Antibody Fv variants against the HPt domain of rice pseudo histidine-containing phosphotransfer protein 1

The target is the HPt domain of pseudo histidine-containing phosphotransfer protein 1 from Oryza sativa subsp. japonica.

Target sequence (residues cited without a prefix): SPNFVEEVVTLFFKDSGRLMSNIEQALEKYPRDFNRWDTYMQQLKGSCSSIGASRMKNECMSFRDSCGQGNVEGCMRSFQKVKREHAVLRQKLESY

Starting Fv (heavy chain H: and light chain L:, each numbered sequentially): VH: QVQLVQSGAEVKKPGASVKVSCKASGYNFTSYWIEWVRQAPRQGLEWMGEILPFLGTTRLNQKFKDRVTMTRDTSTSTVYMELSSLRSEDTAVYYCAREYKRIHLAYWGQGTLVTVSS VL: DIVMTQTPLSLSVTPGQPASISCRSSQSLVDDMGYINLYWYLHKPGQPPQLLIYEASNRYSGVPDRFSGSGSGTDFTLKISRVEAEDVGVYYCMQPLELPLTFGGGTKVEIK

Backbone model:
């Protein structure tokens, strides 16, 4: 059903957009609160798994690894890659 | 392993500036915040500020914001703290420190004594 | 700024006897994720400060088990079950919940 697929994609981008906004704000407002960052990223990773967004999921995993190490640079770099993969996914699904 | 090696002791006159270095080794220099903490004689510990070498971003204790500058040189894995308009009450041992696996101020440099006298 | 108040200012302890140091903060150090932002450091003469306890009750690597931390909210305690000669120095609590990082005024521990 094309309406069903469109609904699933719409819900994914709404949820992932909210989580990415939460992470971005947390990186600025709570610059050393790795537990908060990791909590939001865990949820985003789950959303990626649910829709099969494996490239984006892998960058979420990299972020979480950096969080566990306290590696601020790694977290920042991985988050930029997550944003990049999210944009790529959106572009692909809009052409669908 | 992780080492923070600071520059040597300095004697300065009031009104001068001092620049203390902290050379890091044993970890990815750009990845972690480096803190600066000082202790004047017979006084407690006082946080001065911090720098993230990746971006050069600093967050400074407002008490010092007009007199302190923190910089880094990624090619030598070194951070610097410069304190200007020195006063006698700035006589202190200055420490750099960094976190370890999300634990604050876990690794400390050996300290740099700065003496401000006429 | 979060004010950290330590008591007592100094302790003189017979070797092998317990010691207890109190730290009170001007606001709760529990963050909205449930972590307790309270650290304990020991500053021995001629050495840099060394971390003893993080997040109120966790001993840092290499710290003897005679050191223990407790407390939540605004009231915290560091206990040394049996004070030894190498425990002499000034003890500081510290909060990293908000910038600036702030320390207690210190508690000097000496051997009688």
């Amino acid at each position: 059903s094309p309406n069903f697929v469109e609904e699933v994609v719409t819900l994914f981008f709404k949820d992932s957009g909210r989580l990415m906004s939460n992470i971005e704000q947390a990186l600025e407002k709570y610059p050393r609160d790795f537990n908060r960052w990791d909590t939001y990223m865990q949820q985003l990773k789950g959303s990626c798994s649910s829709i099969g967004a494996s490239r984006m999921k892998n960058e979420c995993m990299s972020f979480r690894d950096s969080c566990g190490q306290g590696n601020v640079e790694g977290c920042m770099r991985s988050f930029q890659k997550v944003k990049r993969e999210h944009a790529v996914l959106r572009q692909k699904l809009e052409s669908y | 392993q992780v080492q923070l090696v600071q520059s040597g002791a300095e004697v300065k006159k009031p009104g001068a500036s001092v620049k203390v270095s902290c050379k890091a080794s044993g970890y990815n220099f750009t990845s972690y915040w480096i803190e600066w903490v000082r202790q004047a004689p017979r006084q407690g510990l006082e946080w001065m500020g911090e720098i993230l070498p990746f971006l050069g971003t600093t967050r400074l204790n407002q008490k010092f914001k007009d007199r302190v500058t923190m910089t880094r040189d990624t090619s030598t894995s070194t951070v610097y703290m410069e304190l200007s308009s020195l006063r006698s009450e700035d006589t202190a041992v200055y420490y750099c420190a960094r976190e370890y696996k999300r634990i604050h101020l876990a690794y400390w440099g050996q300290g740099t004594l700065v003496t401000v006298s006429s | 700024d979060i004010v950290m108040t330590q008591t007592p200012l100094s302790l003189s302890v017979t070797p092998g006897q317990p010691a207890s140091i109190s730290c009170r903060s001007s606001q709760s150090l529990v963050d909205d994720m449930g972590y307790i932002n309270l650290y304990w450091y020991l500053h021995k003469p001629g050495q840099p400060p060394q971390l003893l306890i993080y997040e109120a009750s966790n001993r840092y690597s290499g710290v003897p088990d005679r050191f223990s931390g407790s407390g939540s909210g605004t009231d915290f305690t560091l206990k040394i079950s049996r004070v030894e000669a190498e425990d002499v120095g000034v003890y500081y609590c510290m909060q990293p919940l908000e910038l600036p990082l702030t320390f207690g005024g210190g508690t000097k521990v000496e051997i009688k």

All structures and binding changes described here are computational predictions, not experimental observations.

When introduced into the starting Fv, H:W33Y + H:F54Y + H:E99D improves predicted binding. In CDR-H1, H:Tyr33 retains the tryptophan's contact with target Arg32 and also reaches Pro31 and Val72. H:Tyr54 in CDR-H2 still lies against Glu73, Met76 and Arg77, and H:Asp99 in CDR-H3 preserves the salt bridge to Arg32. Nearby, H:Lys101 gains contact with Gln69. The broader packing may help, although no single replacement can be credited. All three are carried forward.

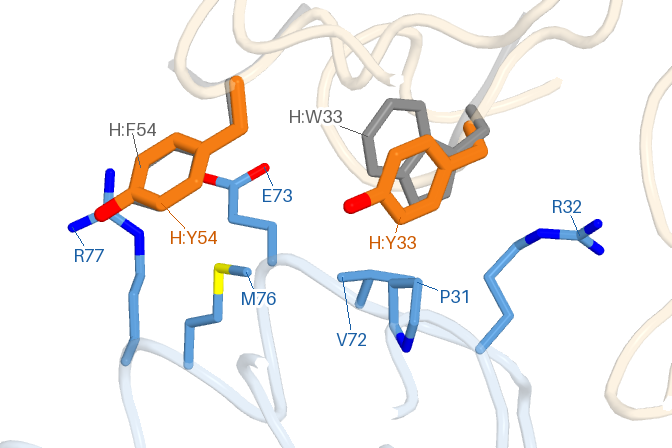
H:F54Y and H:W33Y, with old side chains in gray, new ones in orange, and target Pro31, Arg32, Val72, Glu73, Met76 and Arg77 in blue. Only one of the repeated predictions is pictured each time, with dashes for its possible hydrogen bonds; a bond that most other predictions lack is treated as absent in the text.

After H:Y54H, the binder is predicted to bind far more loosely. Histidine hydrogen-bonds to Glu73 but gives up the tyrosine's contacts with Met76 and Arg77, and H:Leu52 also loses Met76. This helical surface appears to favor coverage by a larger, more hydrophobic ring over an added polar bond.

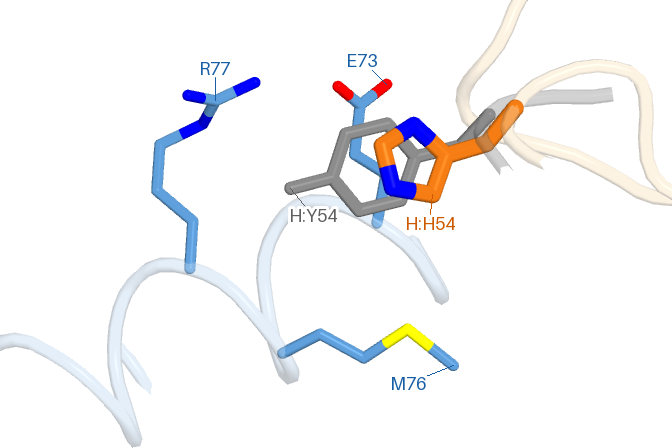
H:Y54H with target Glu73, Met76 and Arg77.

The computed affinity conferred by H:E35Q trails that of the best design so far. The CDR-H1 glutamate forms a salt bridge with Arg32, whereas the similarly sized but neutral glutamine only rests against it. The bridge from H:Asp99 disappears too, suggesting that the charge at H:35 helps hold the arginine among its acidic partners.

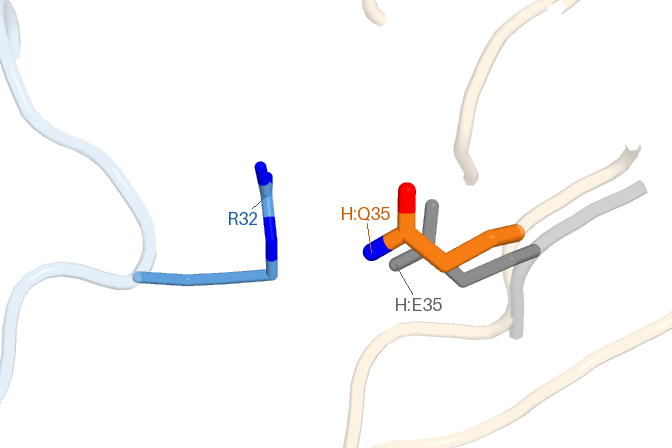
H:E35Q with target Arg32.

Due to H:Y32N + L:M33D, the modelled interaction is probably undermined. H:Tyr32 in CDR-H1 hydrogen-bonds to the Gln69 backbone and covers Gly70 and Asn71. Asparagine instead bonds to the Gly70 backbone and touches Val72, while neighboring H:Ser31 loses its side-chain hydrogen bonds. In CDR-L1, aspartate exchanges the methionine's contacts with Arg36 and Thr39 for contact with Asn35. Either shorter side chain could be responsible.

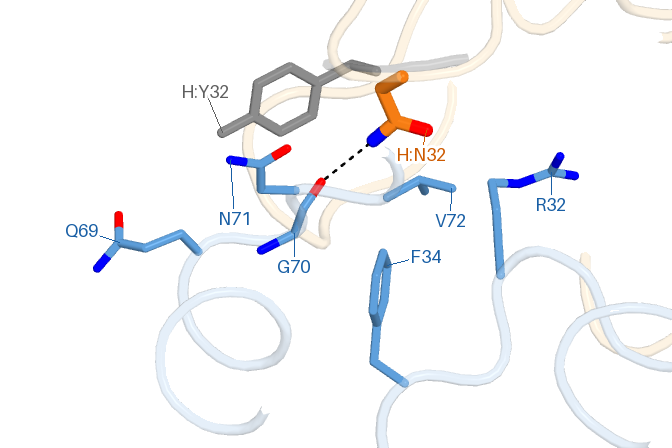
H:Y32N with target Arg32, Phe34, Gln69, Gly70, Asn71 and Val72.

When introduced into this binder, H:S31A has essentially no effect on predicted binding. Removing the hydroxyl eliminates hydrogen bonds to Asn71 and Glu73, but the backbone of this CDR-H1 residue still pairs with those of Val72 and Glu73. The hydroxyl thus seems to add little, perhaps because water is an equally good partner. Serine is retained.

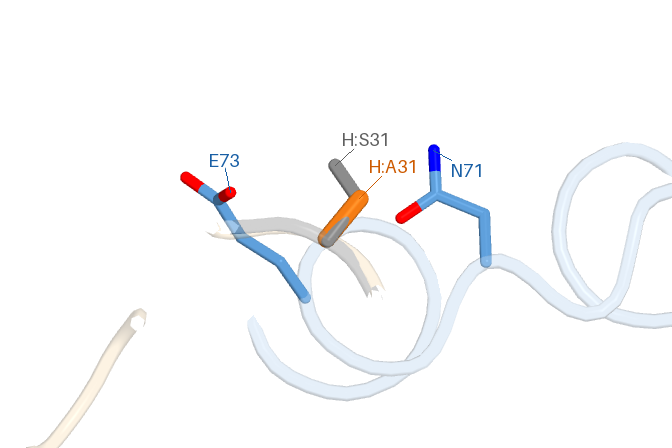
H:S31A with target Asn71 and Glu73.

After H:R102K + L:L99Y, the binder is expected to bind more tightly. In CDR-H3, lysine keeps the arginine's contact with Phe34 and hydrogen bond to Asn35, but loses the salt bridge to Asp38 and the bond to the Cys67 backbone. In CDR-L3, tyrosine settles against Pro31, which leucine only grazes. Aromatic rings pair well with proline, which may outweigh those losses, although this variant does not separate the replacements. Both are carried forward.

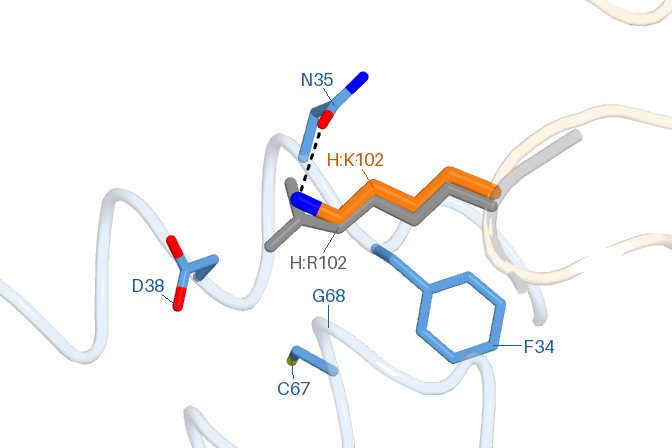
H:R102K with target Phe34, Asn35, Asp38, Cys67 and Gly68.

The predicted affinity conferred by H:T30Y falls below that of the best design so far. Threonine in CDR-H1 hydrogen-bonds to Glu73, while tyrosine merely leans on it. Glu73 picks up a bond from H:Asn28, apparently without full compensation, and H:His104 loses contact with Arg32. A compact hydrogen-bond donor seems better suited to H:30.

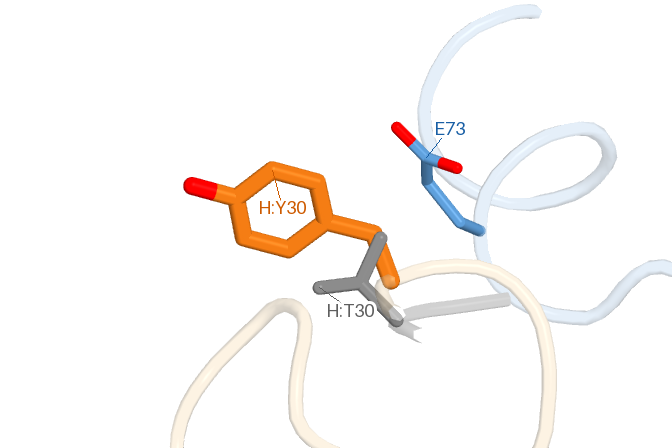
H:T30Y with target Glu73.

Due to H:H104L + L:M33N + L:Y35I, the computed interaction is weakened. Leucine in CDR-H3 contacts Arg32, as histidine does. In CDR-L1, L:Met33 spans Arg36, Thr39 and Tyr40, whereas asparagine hydrogen-bonds to Thr39 and the Asn35 backbone. L:Ile35 scarcely reaches Asn35, on which the tyrosine rests. The new polar bonds may not repay the lost packing along this helix, though the individual effects are unresolved.

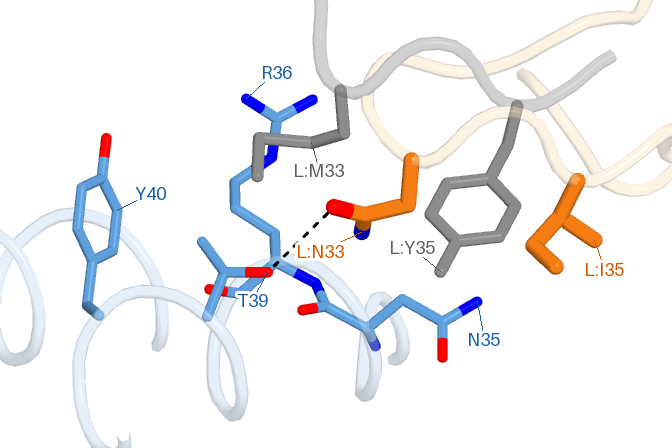
L:M33N and L:Y35I with target Asn35, Arg36, Thr39 and Tyr40.

When introduced together, H:E50G + L:D32Q + L:L101E impairs predicted binding. Glycine removes the CDR-H2 salt bridge to Arg32, and glutamine in CDR-L1 reduces the bridge with Arg36 to a hydrogen bond and packing. In CDR-L3, L:Glu101 forms a new bridge to Arg32, which leucine hardly contacts. An acid there apparently cannot make up for removing both original acids.

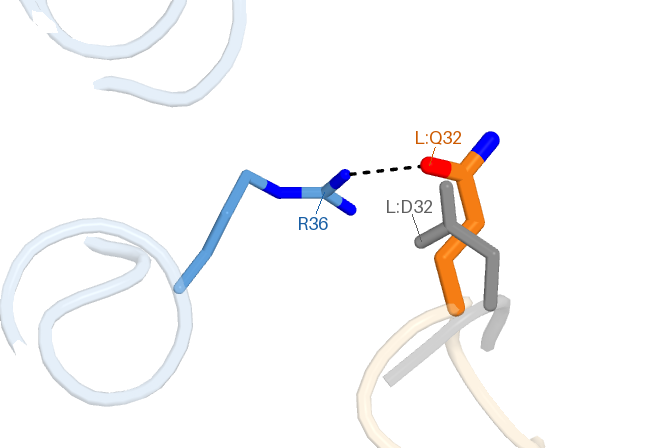
L:D32Q with target Arg36.

After H:Y54H + L:L101K, the binder is expected to bind more loosely. Histidine again trades contact with Met76 and Arg77 for a hydrogen bond to Glu73. Lysine replaces a marginal leucine contact with a positive charge beside Arg32, and L:Tyr99 loses Pro31. Repulsion is plausible, but H:Y54H is already unfavorable alone, so the cost of the lysine is uncertain.

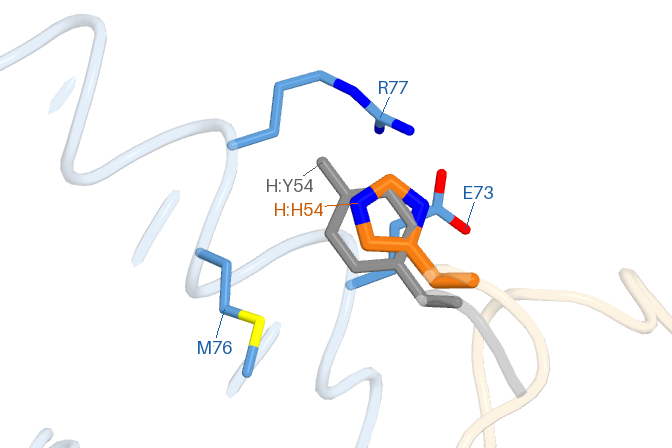
H:Y54H beside target Glu73, Met76 and Arg77.

The modelled affinity conferred by H:H104L + L:M33N trails that of the best design so far. Asparagine again substitutes hydrogen bonds to Asn35 and Thr39 for the methionine's broad packing. Leucine maintains contact with Arg32, but that arginine loses its contact with H:Tyr33 and its salt bridge to H:Asp99. The pair is therefore unfavorable even with L:Tyr35 intact, and either site could contribute.

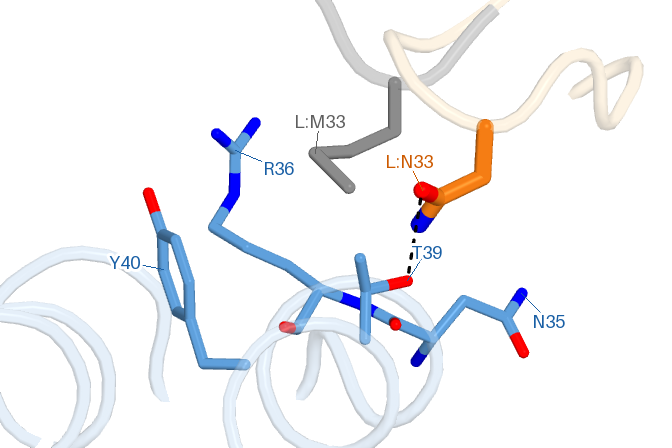
L:M33N with target Asn35, Arg36, Thr39 and Tyr40.

Due to H:Y32A + L:Y35F + L:Y99L, the predicted interaction is slightly undermined. Alanine lacks the tyrosine's bond to the Gln69 backbone and only brushes Gly70 and Val72, and H:Ser31 again loses its side-chain hydrogen bonds. L:Phe35 and L:Leu99 maintain contact with Asn35 and Pro31, respectively. The clearest structural loss is at H:32, although reverting L:99 may also matter.

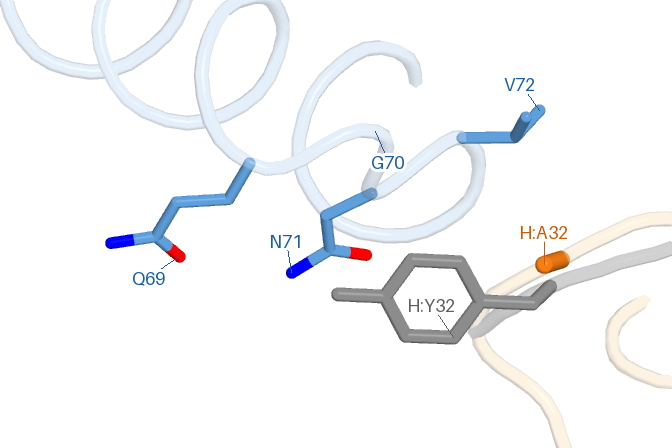
H:Y32A with target Gln69, Gly70, Asn71 and Val72.

When introduced alone, L:Y35F has no appreciable effect on computed binding. Both rings lie against Asn35, so the hydroxyl appears dispensable. This also points to the other two replacements as the source of the preceding variant's small deficit. Tyrosine is retained.

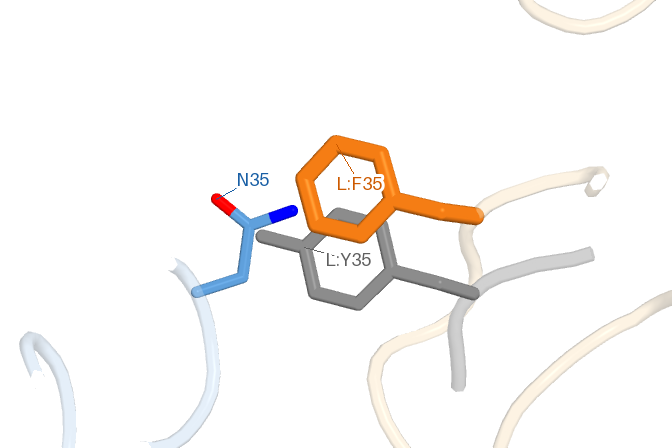
L:Y35F with target Asn35.

After L:L101W, the binder is predicted to bind more tightly. Leucine only just reaches Arg32, whereas tryptophan packs against it, and H:His104 relinquishes its own contact with that residue. The large indole probably fills space beside the arginine, and its electron-rich face suits a cation. This replacement is carried forward.

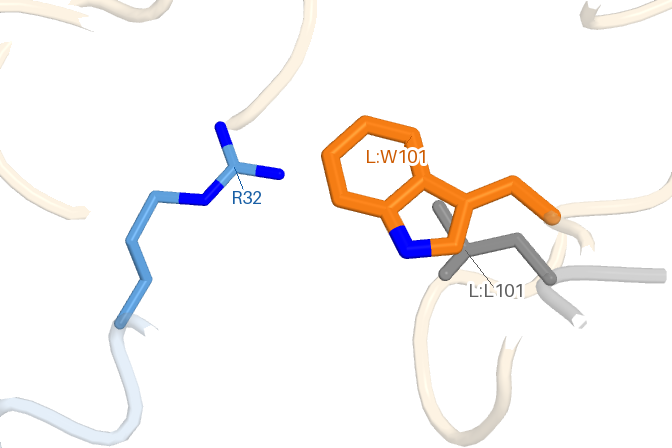
L:L101W with target Arg32.

The computed affinity conferred by H:Y32G + H:Y54F + L:M33D falls far below that of the best design so far. Glycine loses the tyrosine's hold on Gln69, Gly70 and Asn71, and hydrogen bonds from H:Ser31 and H:Lys102 disappear. L:Asp33 touches Asn35 in place of Arg36 and Thr39 and brings a negative charge close to target Asp33. H:Phe54 preserves the tyrosine's contacts, so lost loop packing and charge repulsion are the likelier causes, though neither is isolated.

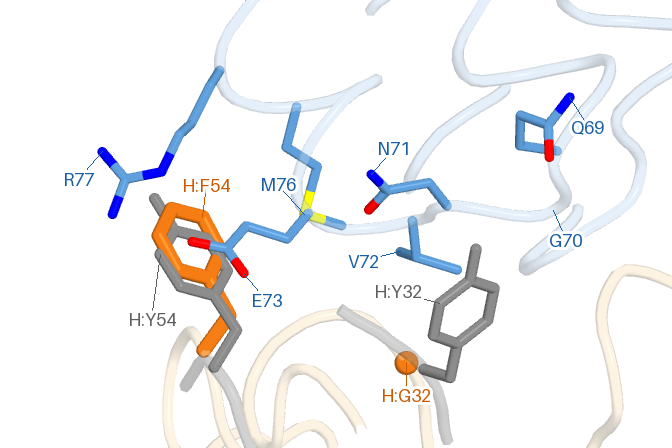
H:Y54F and H:Y32G with target Gln69 through Glu73, Met76 and Arg77.

Due to H:N28S + L:M33N + L:A56G, the modelled interaction is slightly weakened. Position H:28 in CDR-H1 remains at the fringe of Glu73, and L:56 in CDR-L2 makes no persistent contact with either side chain. L:Asn33 now hydrogen-bonds to target Asp33 and gives up the methionine's contacts with Arg36 and Thr39, while H:Leu55 loses Met76. The result is again consistent with a preference for methionine at L:33.

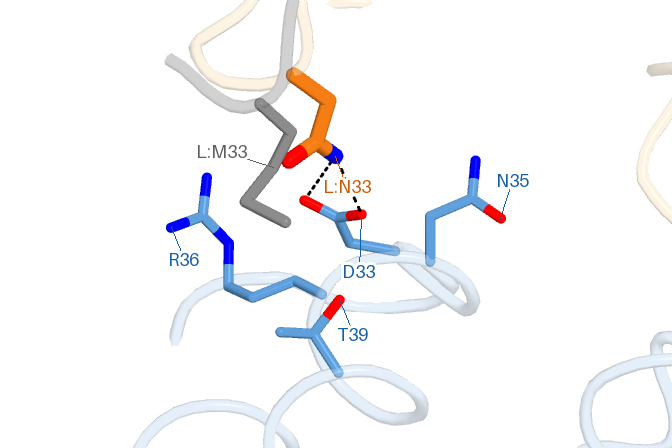
L:M33N with target Asp33, Asn35, Arg36 and Thr39.

The best design overall carries H:W33Y + H:F54Y + H:E99D + H:R102K + L:L99Y + L:L101W. It is predicted to bind far better than the starting Fv, and its interface is modelled with confidence.

Final Fv sequence: VH: QVQLVQSGAEVKKPGASVKVSCKASGYNFTSYYIEWVRQAPRQGLEWMGEILPYLGTTRLNQKFKDRVTMTRDTSTSTVYMELSSLRSEDTAVYYCARDYKKIHLAYWGQGTLVTVSS VL: DIVMTQTPLSLSVTPGQPASISCRSSQSLVDDMGYINLYWYLHKPGQPPQLLIYEASNRYSGVPDRFSGSGSGTDFTLKISRVEAEDVGVYYCMQPLEYPWTFGGGTKVEIK

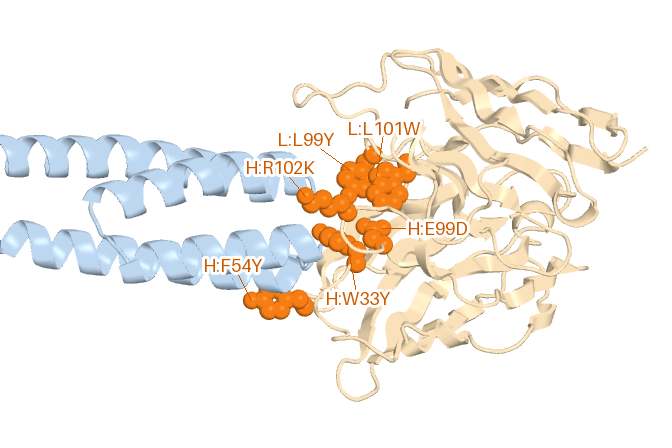
The final complex, with the target in pale blue, the binder in pale orange and side chains that differ from the start as orange spheres.

The predictions favor a binder that surrounds target Arg32 with both acids and aromatic rings. H:Glu35, H:Glu50 and H:Asp99 supply the salt bridges, H:Tyr33 and L:Trp101 flank the arginine, and L:Tyr99 hydrogen-bonds to it while covering Pro31. Single replacements support the charge at H:35 and the tryptophan at L:101 most directly. On the stretch from Gln69 to Arg77, the favored arrangement has a large aromatic ring at H:54, a small hydrogen-bond donor at H:30, backbone pairing at H:31 and probably tyrosine at H:32. Along the helix from Phe34 to Thr39, it has lysine at H:102, an acid at L:32, a long nonpolar side chain at L:33 and an aromatic ring at L:35, although these preferences rest mostly on combined replacements.

The hydroxyls of H:Ser31 and L:Tyr35 each appear optional. The predictions argue against neutralizing the acids around Arg32, placing histidine at H:54 or putting a bulky ring at H:30. Less directly, they disfavor a positive charge at L:101, a smaller residue at H:32 and a short polar or acidic residue at L:33. Across these variants, a new hydrogen bond generally does not appear to compensate for lost packing.